# Side-chain choices in a minibinder for ribosomal protein bL17

The site on the large ribosomal subunit protein bL17 of Streptococcus thermophilus poses a mixed chemical problem. Its strands expose nonpolar side chains, with acidic and basic residues close by, so a binder must cover an oily surface while accommodating charges that are costly to remove from water. All structures and binding effects described here are computed, and none is measured.

Target sequence: MAYRKLGRTSSQRKAVLRDLTTDLIINEAIVTTEARAKEIRKTVEKMITLGKRGDLHARRQAAAFVRNEIASESYDEATDKYTSTTALQKLFSEIAPRYTERNGGYTRILKTEPRRGDAAPMAIIELV

Starting three-helix minibinder: QLGEEETEEQYRIHKLQARINIRGFAHKIRKRARRGGVSEDEQIRHARRATRRAKRAFARRDRREPFDDFVRRLQDDMFRRADRFIREYQRRQQ

In silico complex, binder last:
């Protein structure tokens, strides 16, 4: 994105947060601005908390925010069968179970070098 | 500017950042290939080759090159190769 007007609308901002939160669920770590990392921390930890509940209502809430994207795909040559896992499935089946004995604190943020160009403070956010 | 070599601490962080960026780019090029009609087998094989190439590119990177410049050229290369691969795949389907 070579040029983006600052002052994105509320809906544009929400869309960016949904995309980045989904990316973090899929990849378990992302590089972004420090400001966005702090916002993503809030949203992804909320999604993980919903994943820990695991009921239908929690799934519907998470589905309203997490993008409908494939997190992983595998092909079993022996069975000629294709298997895929969505970001939502990964959240509920793989990620949330890791944190059954922890209440909050599912992420960490590592501050990194400022971005060249606009000198934006950058960070890595990752699942612990 | 370009003459300064990364410290060991900077290199360690950049290696982590490179790993994360490569994973994300590989995910995005697989998504692009899927939208282009590429079979699941070919999506996986291409993504694995792209990942291996990207990791080698980081390993061979001049540590005086600004890391942001490396990431930008890596992304451009990975996507350019993916688009070429998808076009070639689609041509074969005709």
């Amino acid at each position: 994105m070579a040029y983006r007007k600052l002052g994105r609308t509320s809906s544009q901002r929400k869309a960016v947060l949904r995309d980045l939160t989904t990316d973090l669920i899929i990849n378990e770590a992302i590089v972004t601005t420090e400001a966005r990392a702090k916002e993503i921390r809030k949203t992804v930890e909320k999604m993980i908390t919903l994943g820990k509940r695991g009921d239908l209502h929690a799934r519907r809430q998470a589905a309203a925010f997490v993008r409908n994207e494939i997190a992983s795909e595998s092909y079993d040559e022996a069975t000629d069968k294709y298997t895929s896992t969505t970001a939502l499935q990964k959240l509920f089946s793989e990620i949330a179970p890791r944190y059954t004995e922890r209440n909050g604190g599912y992420t960490r943020i590592l501050k990194t070098e400022p971005r060249r160009g606009d000198a934006a403070p950058m960070a890595i956010i990752e699942l612990v | 500017q370009l003459g300064e070599e990364e410290t060991e601490e900077q290199y360690r962080i950049h290696k982590l950042q490179a790993r994360i960026n490569i994973r994300g780019f590989a995910h995005k090029i697989r998504k692009r290939a899927r939208r282009g009609g590429v079979s699941e087998d070919e999506q996986i094989r291409h993504a694995r080759r792209a990942t291996r190439r990207a990791k080698r590119a980081f390993a061979r990177r001049d540590r005086r090159e600004p890391f942001d410049d490396f990431v930008r050229r890596l992304q451009d290369d990975m996507f350019r190769r993916a688009d070429r691969f998808i076009r070639e795949y689609q041509r074969r389907q005709q």

Each design is made from, and compared with, the reference: the best design so far, initially the starting sequence. Target residues are labelled as such, and all others belong to the binder.

## Design 1

Gln1→Tyr, Leu16→Asp and Asp69→Gln are predicted to diminish binding greatly. In the reference, Leu16 rests against target Ile124 and Asp69 pairs with target Arg116, while Gln1 has no lasting contact. The variant cannot be placed reliably, but putting a carboxylate beside a nonpolar residue and removing a salt bridge are both plausible costs.

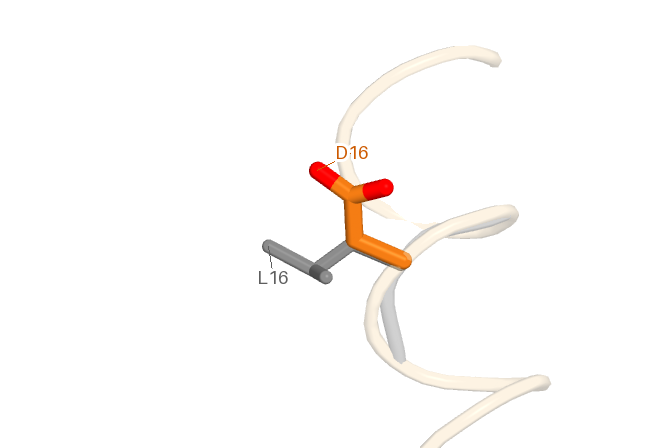
Leu16→Asp, with the old binder overlaid on the new pose; old side chains are gray, new ones orange and target residues blue, though none is near enough to appear here. Throughout, dashed lines are the polar contacts of just the one model drawn; the discussion ignores those that don't recur across predictions.

## Design 2

His27→Met, Asp41→Trp and Pro66→Asp are expected to hurt. His27 touches target Ile26 and Pro66 touches target Arg116 in the reference, whereas Asp41 has no steady partner. No dependable binding mode emerges for the variant, so contacts cannot show which edit is responsible.

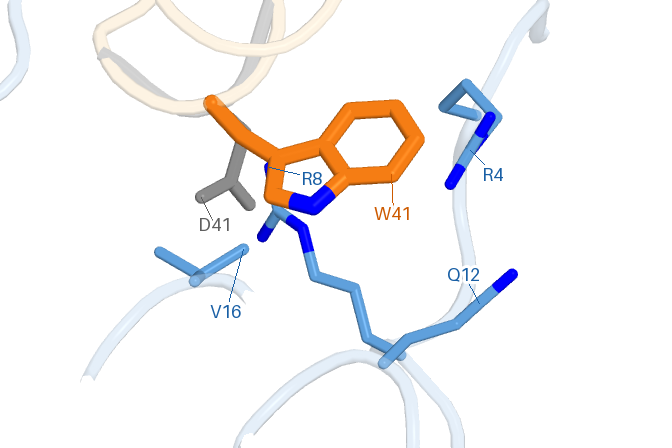
Asp41→Trp with target Arg4, Arg8, Gln12 and Val16, the old binder overlaid on the new pose.

## Design 3

With Ile20→Asp, Arg30→Tyr and Arg34→Asn, predicted affinity is lower. Ile20 ordinarily covers a nonpolar patch of target Ala29, Ile30, Val31 and Ile124, and both arginines form salt bridges to target Glu73. The new geometry is uncertain, but a charge probably suits that patch poorly, and neutral residues cannot replace the ion pairs.

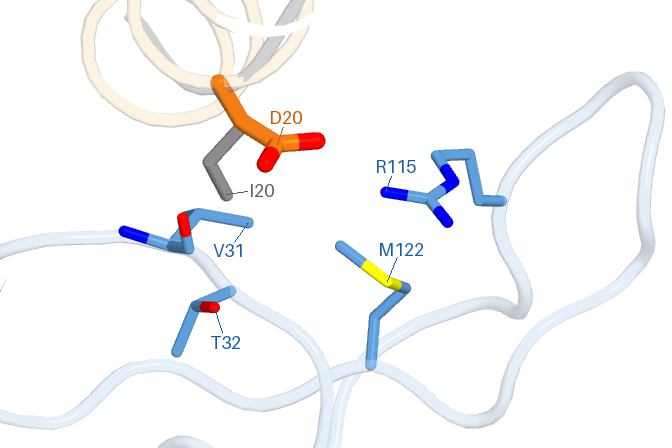
Ile20→Asp with target Val31, Thr32, Arg115 and Met122, the old binder overlaid on the new pose.

## Design 4

Ile13→Tyr, His14→Arg and Gln17→Met are predicted to destabilize the complex. The original helix 1 residues meet a target loop: Ile13 touches target Thr112, His14 hydrogen-bonds to target Glu113, and Gln17 lies across target Val31, Thr112 and Ile124. Larger side chains may crowd the loop, though the variant's placement is too uncertain to tell.

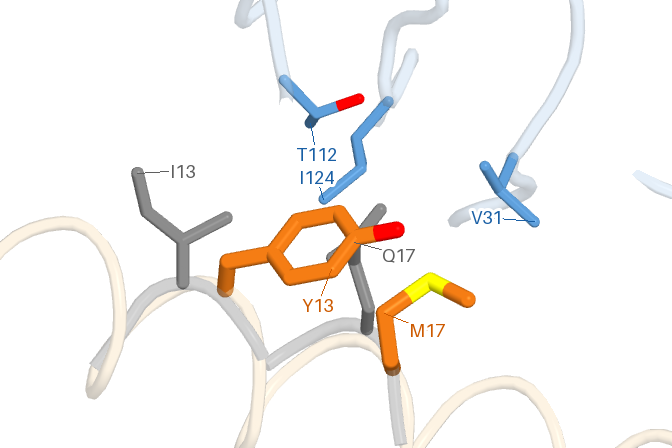
Gln17→Met and Ile13→Tyr with target Val31, Thr112 and Ile124.

## Design 5

The combination of Leu16→Val, Asp41→Lys and Pro66→Glu is predicted to be neutral. The binder sits differently, and position 16 moves from target Ile124 to target Ala29 and Ile30. Lys41 reaches target Tyr75, Asp80 and Tyr82, while position 66 leaves target Arg116. Gains and losses may cancel, and the reference stays.

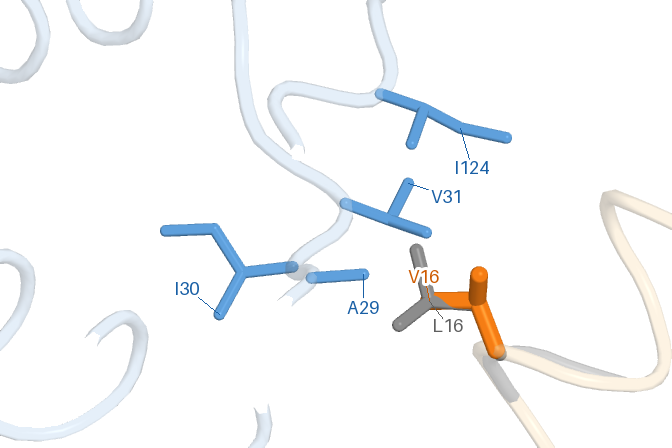
Leu16→Val with target Ala29, Ile30, Val31 and Ile124, the old binder overlaid on the new pose.

## Design 6

Gln17→His, Glu40→His and Asp68→Glu leave predicted affinity about the same. His40 replaces a like-charge encounter with target Glu73 by a hydrogen bond. However, Glu68 creates another such encounter near target Glu113, and His17 retains only target Val31. Relief in one place may be spent elsewhere, and the edits are not kept.

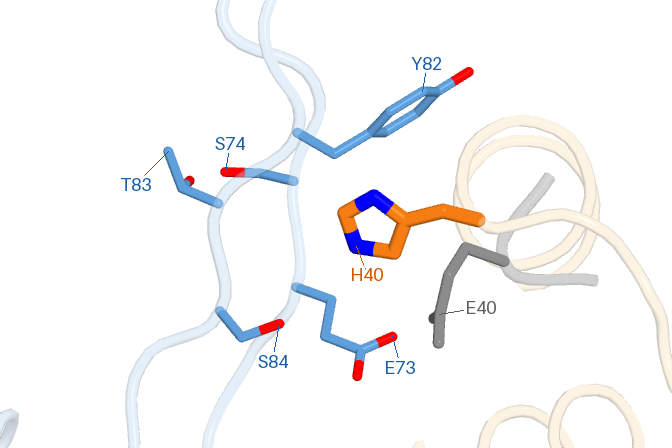
Glu40→His with target Glu73, Ser74, Tyr82 and Thr83.

## Design 7

Leu16→Ile, Lys31→Arg and Gln43→Tyr are expected neither to help nor to hurt. In an altered pose, Ile16 covers target Ala29, Ile30 and Val31 as well as Ile124. Position 31 loses its salt bridge to target Glu69, perhaps offsetting the wider packing, and Tyr43 finds no lasting partner. The reference is unchanged.

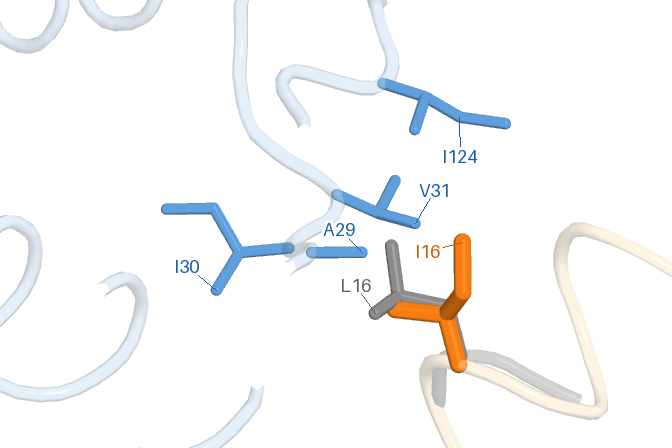
Leu16→Ile with target Ala29, Ile30, Val31 and Ile124, the old binder overlaid on the new pose.

## Design 8

Ile20→Met, Arg23→Tyr and Arg30→Tyr are predicted to be strongly deleterious. They replace the branched residue on the nonpolar patch, a hydrogen-bond donor to the backbone of target Asn27, and a charge partner of target Glu73. Helix 1 may lose several anchors at once, but there is no trustworthy pose to confirm this.

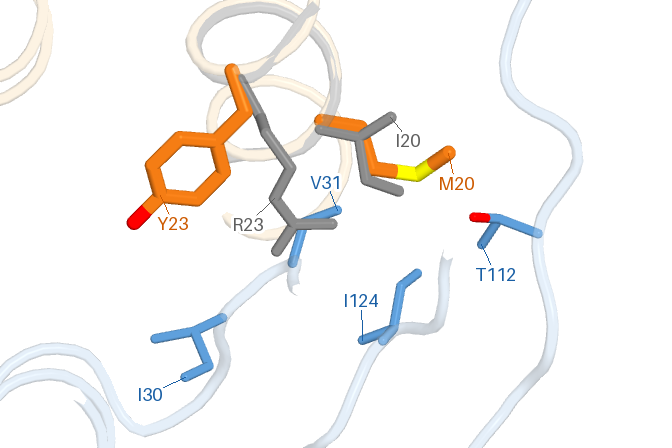
Ile20→Met and Arg23→Tyr with target Ile30, Val31, Thr112 and Ile124, the old binder overlaid on the new pose.

## Design 9

Gln1→Asp, Leu16→Ala and Lys31→Tyr are predicted to diminish binding. Alanine offers less surface to target Ile124 than leucine does, and tyrosine lacks the charge that pairs Lys31 with target Glu69. Either could matter, although how this variant sits remains unresolved.

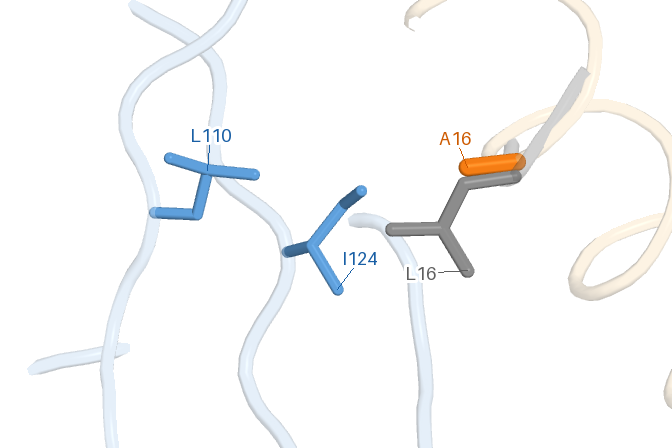
Leu16→Ala with target Leu110 and Ile124.

## Design 10

Gln17→Met, Glu40→Pro and Asp41→Arg are predicted to boost binding greatly. Met17 covers target Val31, Thr112 and Ile124, as glutamine does, but without a polar amide. Pro40 keeps the contact with target Tyr82 and removes a negative charge near target Glu73. Arg41 gains target Tyr75 and a salt bridge to target Glu77, while Ile44 settles against target Ser74 and Tyr75.

Shedding two acids plausibly suits helix 2 to this acidic surface. No edit is isolated, however, and Met17 also occurs in the unfavorable design 4. This design becomes the reference.

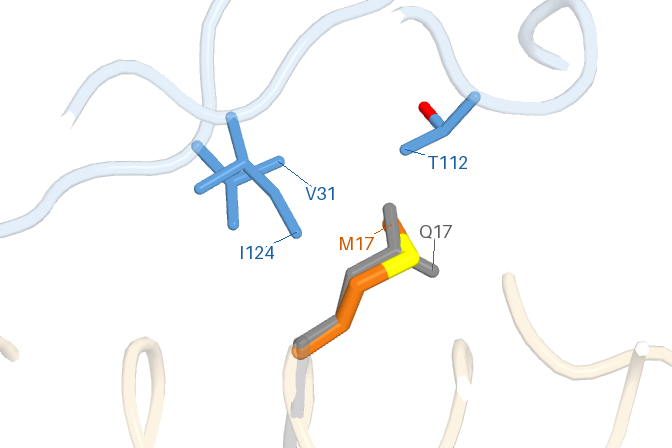
Gln17→Met with target Val31, Thr112 and Ile124.

## Design 11

With Asn21→Tyr, Arg23→Lys and His27→Arg, predicted affinity is essentially unchanged. Tyr21 lies against target Val31, which asparagine only grazes. Lys23 and Arg27 hydrogen-bond to the backbones of target Asn27 and Ile70, respectively. These gains may be balanced by lost salt bridges from Arg34 to target Glu73 and from Arg41 to target Glu77. Design 10 remains the reference.

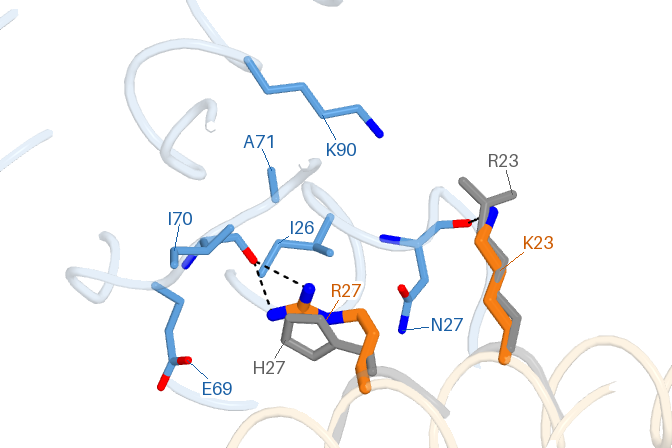
His27→Arg and Arg23→Lys with target Ile26, Asn27, Ile70 and Lys90.

## Design 12

Met17→Ser, His27→Val and Arg34→Ala are expected to hurt severely. Ser17 hardly reaches target Val31 and Ile124, Val27 loses target Ile26, and Ala34 gives up target Ile70 and Glu73. The bridge from Lys31 to target Glu69 also disappears. Shorter side chains seem to leave helix 1 poorly supported along its length.

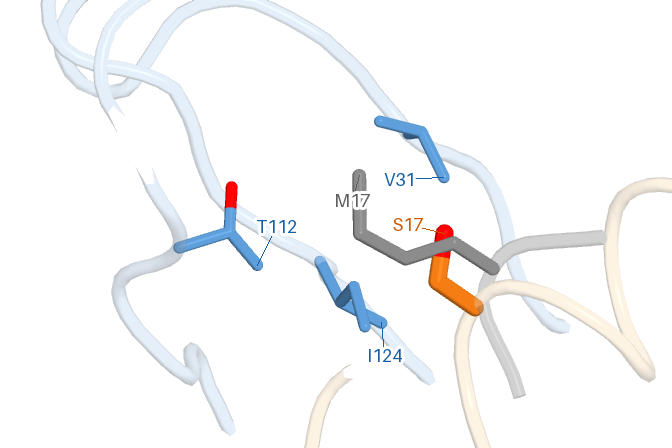
Met17→Ser with target Val31, Thr112 and Ile124.

## Design 13

Leu16→Tyr, Asn21→Tyr and Arg23→Lys are predicted to stabilize the complex. Tyr16 preserves the contact with target Ile124 and adds packing and a hydrogen bond to target Glu126, a sensible role for a ring with a polar tip. Tyr21 rests on target Val31, and Lys23 stays against target Asn27 without arginine's close approach to target Lys90.

The last two edits also occur in the neutral design 11, which points toward Tyr16, although the designs differ at position 27 too. All three edits enter the reference.

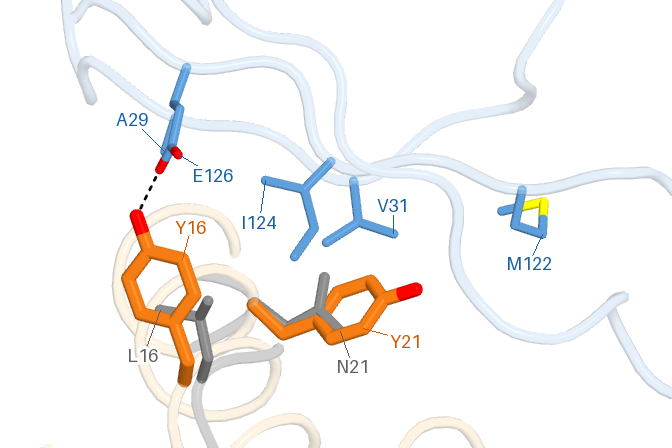
Leu16→Tyr and Asn21→Tyr with target Val31, Ile124 and Glu126.

## Design 14

His27→Trp, Val71→Ile and Tyr89→Trp are predicted to be slightly beneficial. Trp27 keeps target Ile26, lies against target Glu69, and exchanges histidine's hydrogen bond to that glutamate for one to the backbone of target Ile70. The indole's broad face and NH donor may explain the gain. Positions 71 and 89 in helix 3 have no persistent target contact before or after, though indirect effects are possible. This design becomes the reference.

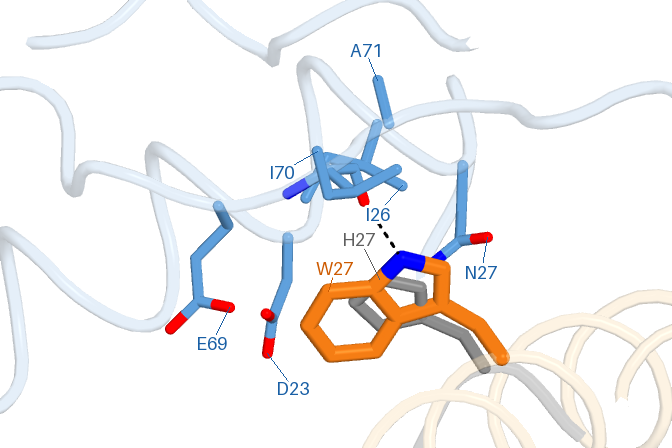
His27→Trp with target Ile26, Glu69 and Ile70.

## Design 15

With Tyr16→Leu, Trp27→Arg and Pro66→Asp, predicted affinity is much lower. Leu16 loses target Glu126. Arg27 no longer lies against target Glu69, though it adds hydrogen bonds to target Asn27 and the backbone of target Ala71, and Asp66 pairs with target Arg116. Met17, Lys31 and Arg34 also lose some packing. The new polar links, which compete with water, apparently fail to compensate.

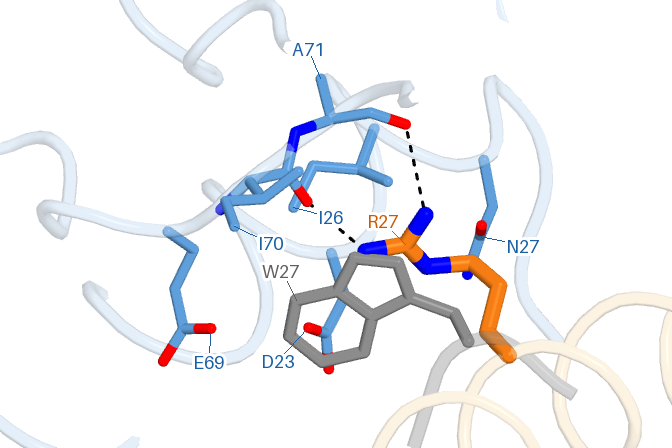
Trp27→Arg with target Ile26, Asn27, Glu69, Ile70 and Ala71.

## Design 16

Tyr16→His, Met17→Ser and Arg34→His are predicted to be deleterious. His16 still touches target Ile124 and hydrogen-bonds to target Glu126. Ser17, however, only skims the surface that methionine covers, and His34 loses target Ile70 and the salt bridge to target Glu73. As in design 12, reduced reach at positions 17 and 34 is a likely cause.

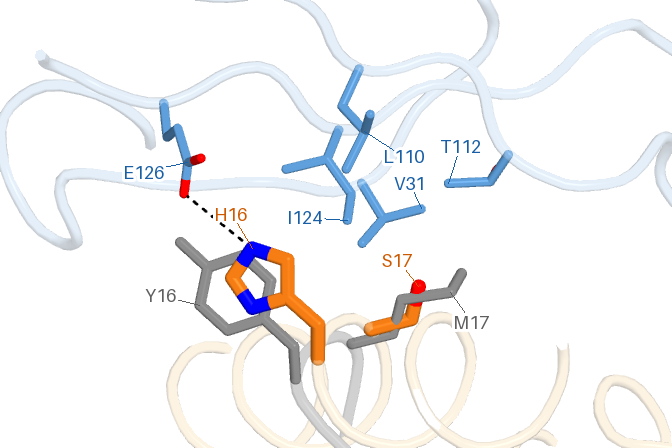
Tyr16→His and Met17→Ser with target Val31, Thr112, Ile124 and Glu126.

## Design 17

His14→Arg, Trp27→Arg and Lys31→Arg are expected to hurt. Each arginine finds an acid: Arg14 pairs with target Glu113, Arg27 with target Asp23 and Glu69, and Arg31 with target Glu69. Yet packing against both glutamates is lost, as are the hydrogen bond from Lys23 to target Asn27 and the bridge from Arg45 to target Glu77. Charge pairing seems a poor substitute for close fit here.

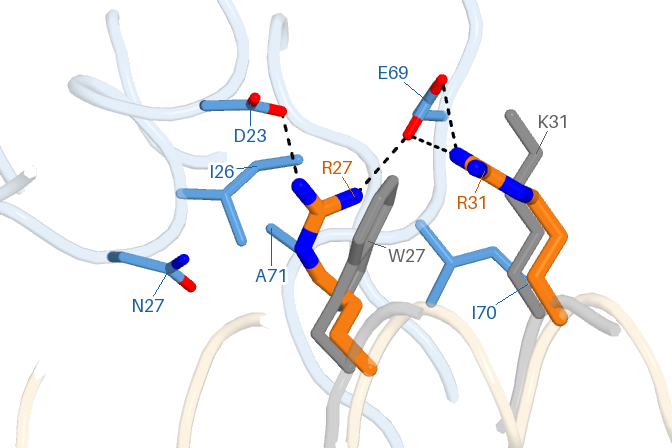
Trp27→Arg and Lys31→Arg with target Asp23, Ile26 and Glu69.

## Design 18

Tyr16→Asn, Met17→Phe and Tyr21→Met are predicted to destabilize the complex greatly. Asn16 loses target Glu126 and only brushes target Ile124, while Phe17 and Met21 keep their predecessors' partners. Farther away, Trp27 loses target Glu69 and its backbone hydrogen bond, and Ile44 leaves target Ser74. The short residue at 16, the rigid ring at 17, or both may disturb the binder's seating.

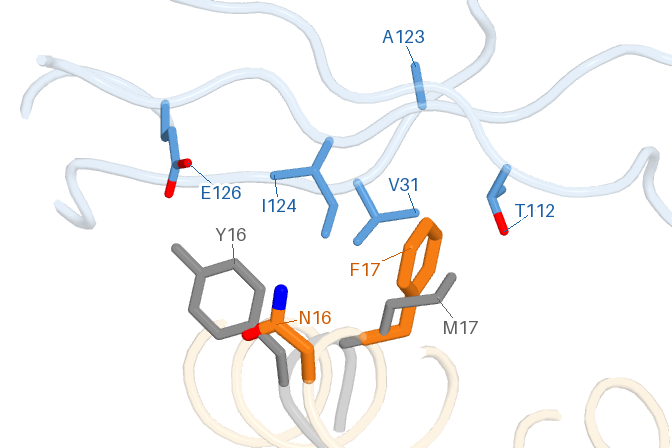
Met17→Phe and Tyr16→Asn with target Val31, Thr112, Ile124 and Glu126.

## The resulting binder and the target's preferences

Design 14 is the best overall, with much higher predicted affinity than the start and a confidently modelled interface. It combines the edits of designs 10, 13 and 14.

Final sequence: QLGEEETEEQYRIHKYMARIYIKGFAWKIRKRARRGGVSPREQIRHARRATRRAKRAFARRDRREPFDDFIRRLQDDMFRRADRFIREWQRRQQ

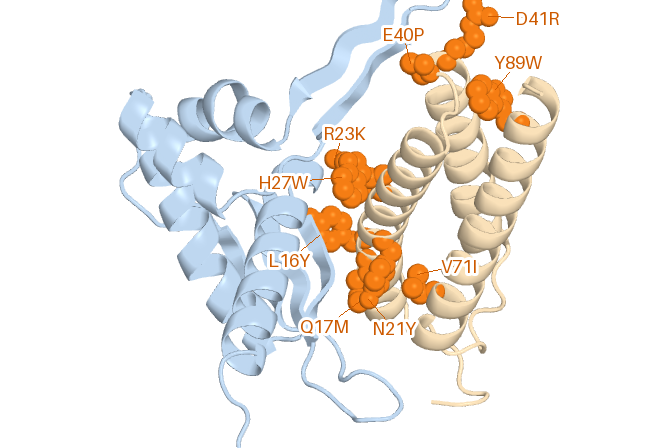
The final complex, with the target pale blue, the binder pale orange and side chains that differ from the start as orange spheres.

The predictions favor a substantial nonpolar face on helix 1, with branched Ile20 and flexible Met17 over target Val31 and Ile124, and Tyr21 alongside. At the edges they favor rings that both pack and hydrogen-bond: Tyr16 at target Glu126, His14 at target Glu113 and, with a smaller apparent gain, Trp27 between target Ile26 and Glu69. Lys23 meets target Asn27, and long basic residues at 30, 31 and 34 complement target Glu69 and Glu73.

On helix 2, the favored pattern is Pro40 and Arg41 in place of acids, joining Ile44 against the surface around target Tyr75 and Tyr82, with Arg45 pairing with target Glu77. Pro66 and Asp68 hold target Arg116.

Because the edits come in groups, these preferences are inferences. The predictions argue against acids on the nonpolar patch, small side chains at 16, 17 and 34, and exchanging well-packed rings for arginine merely to add polar contacts.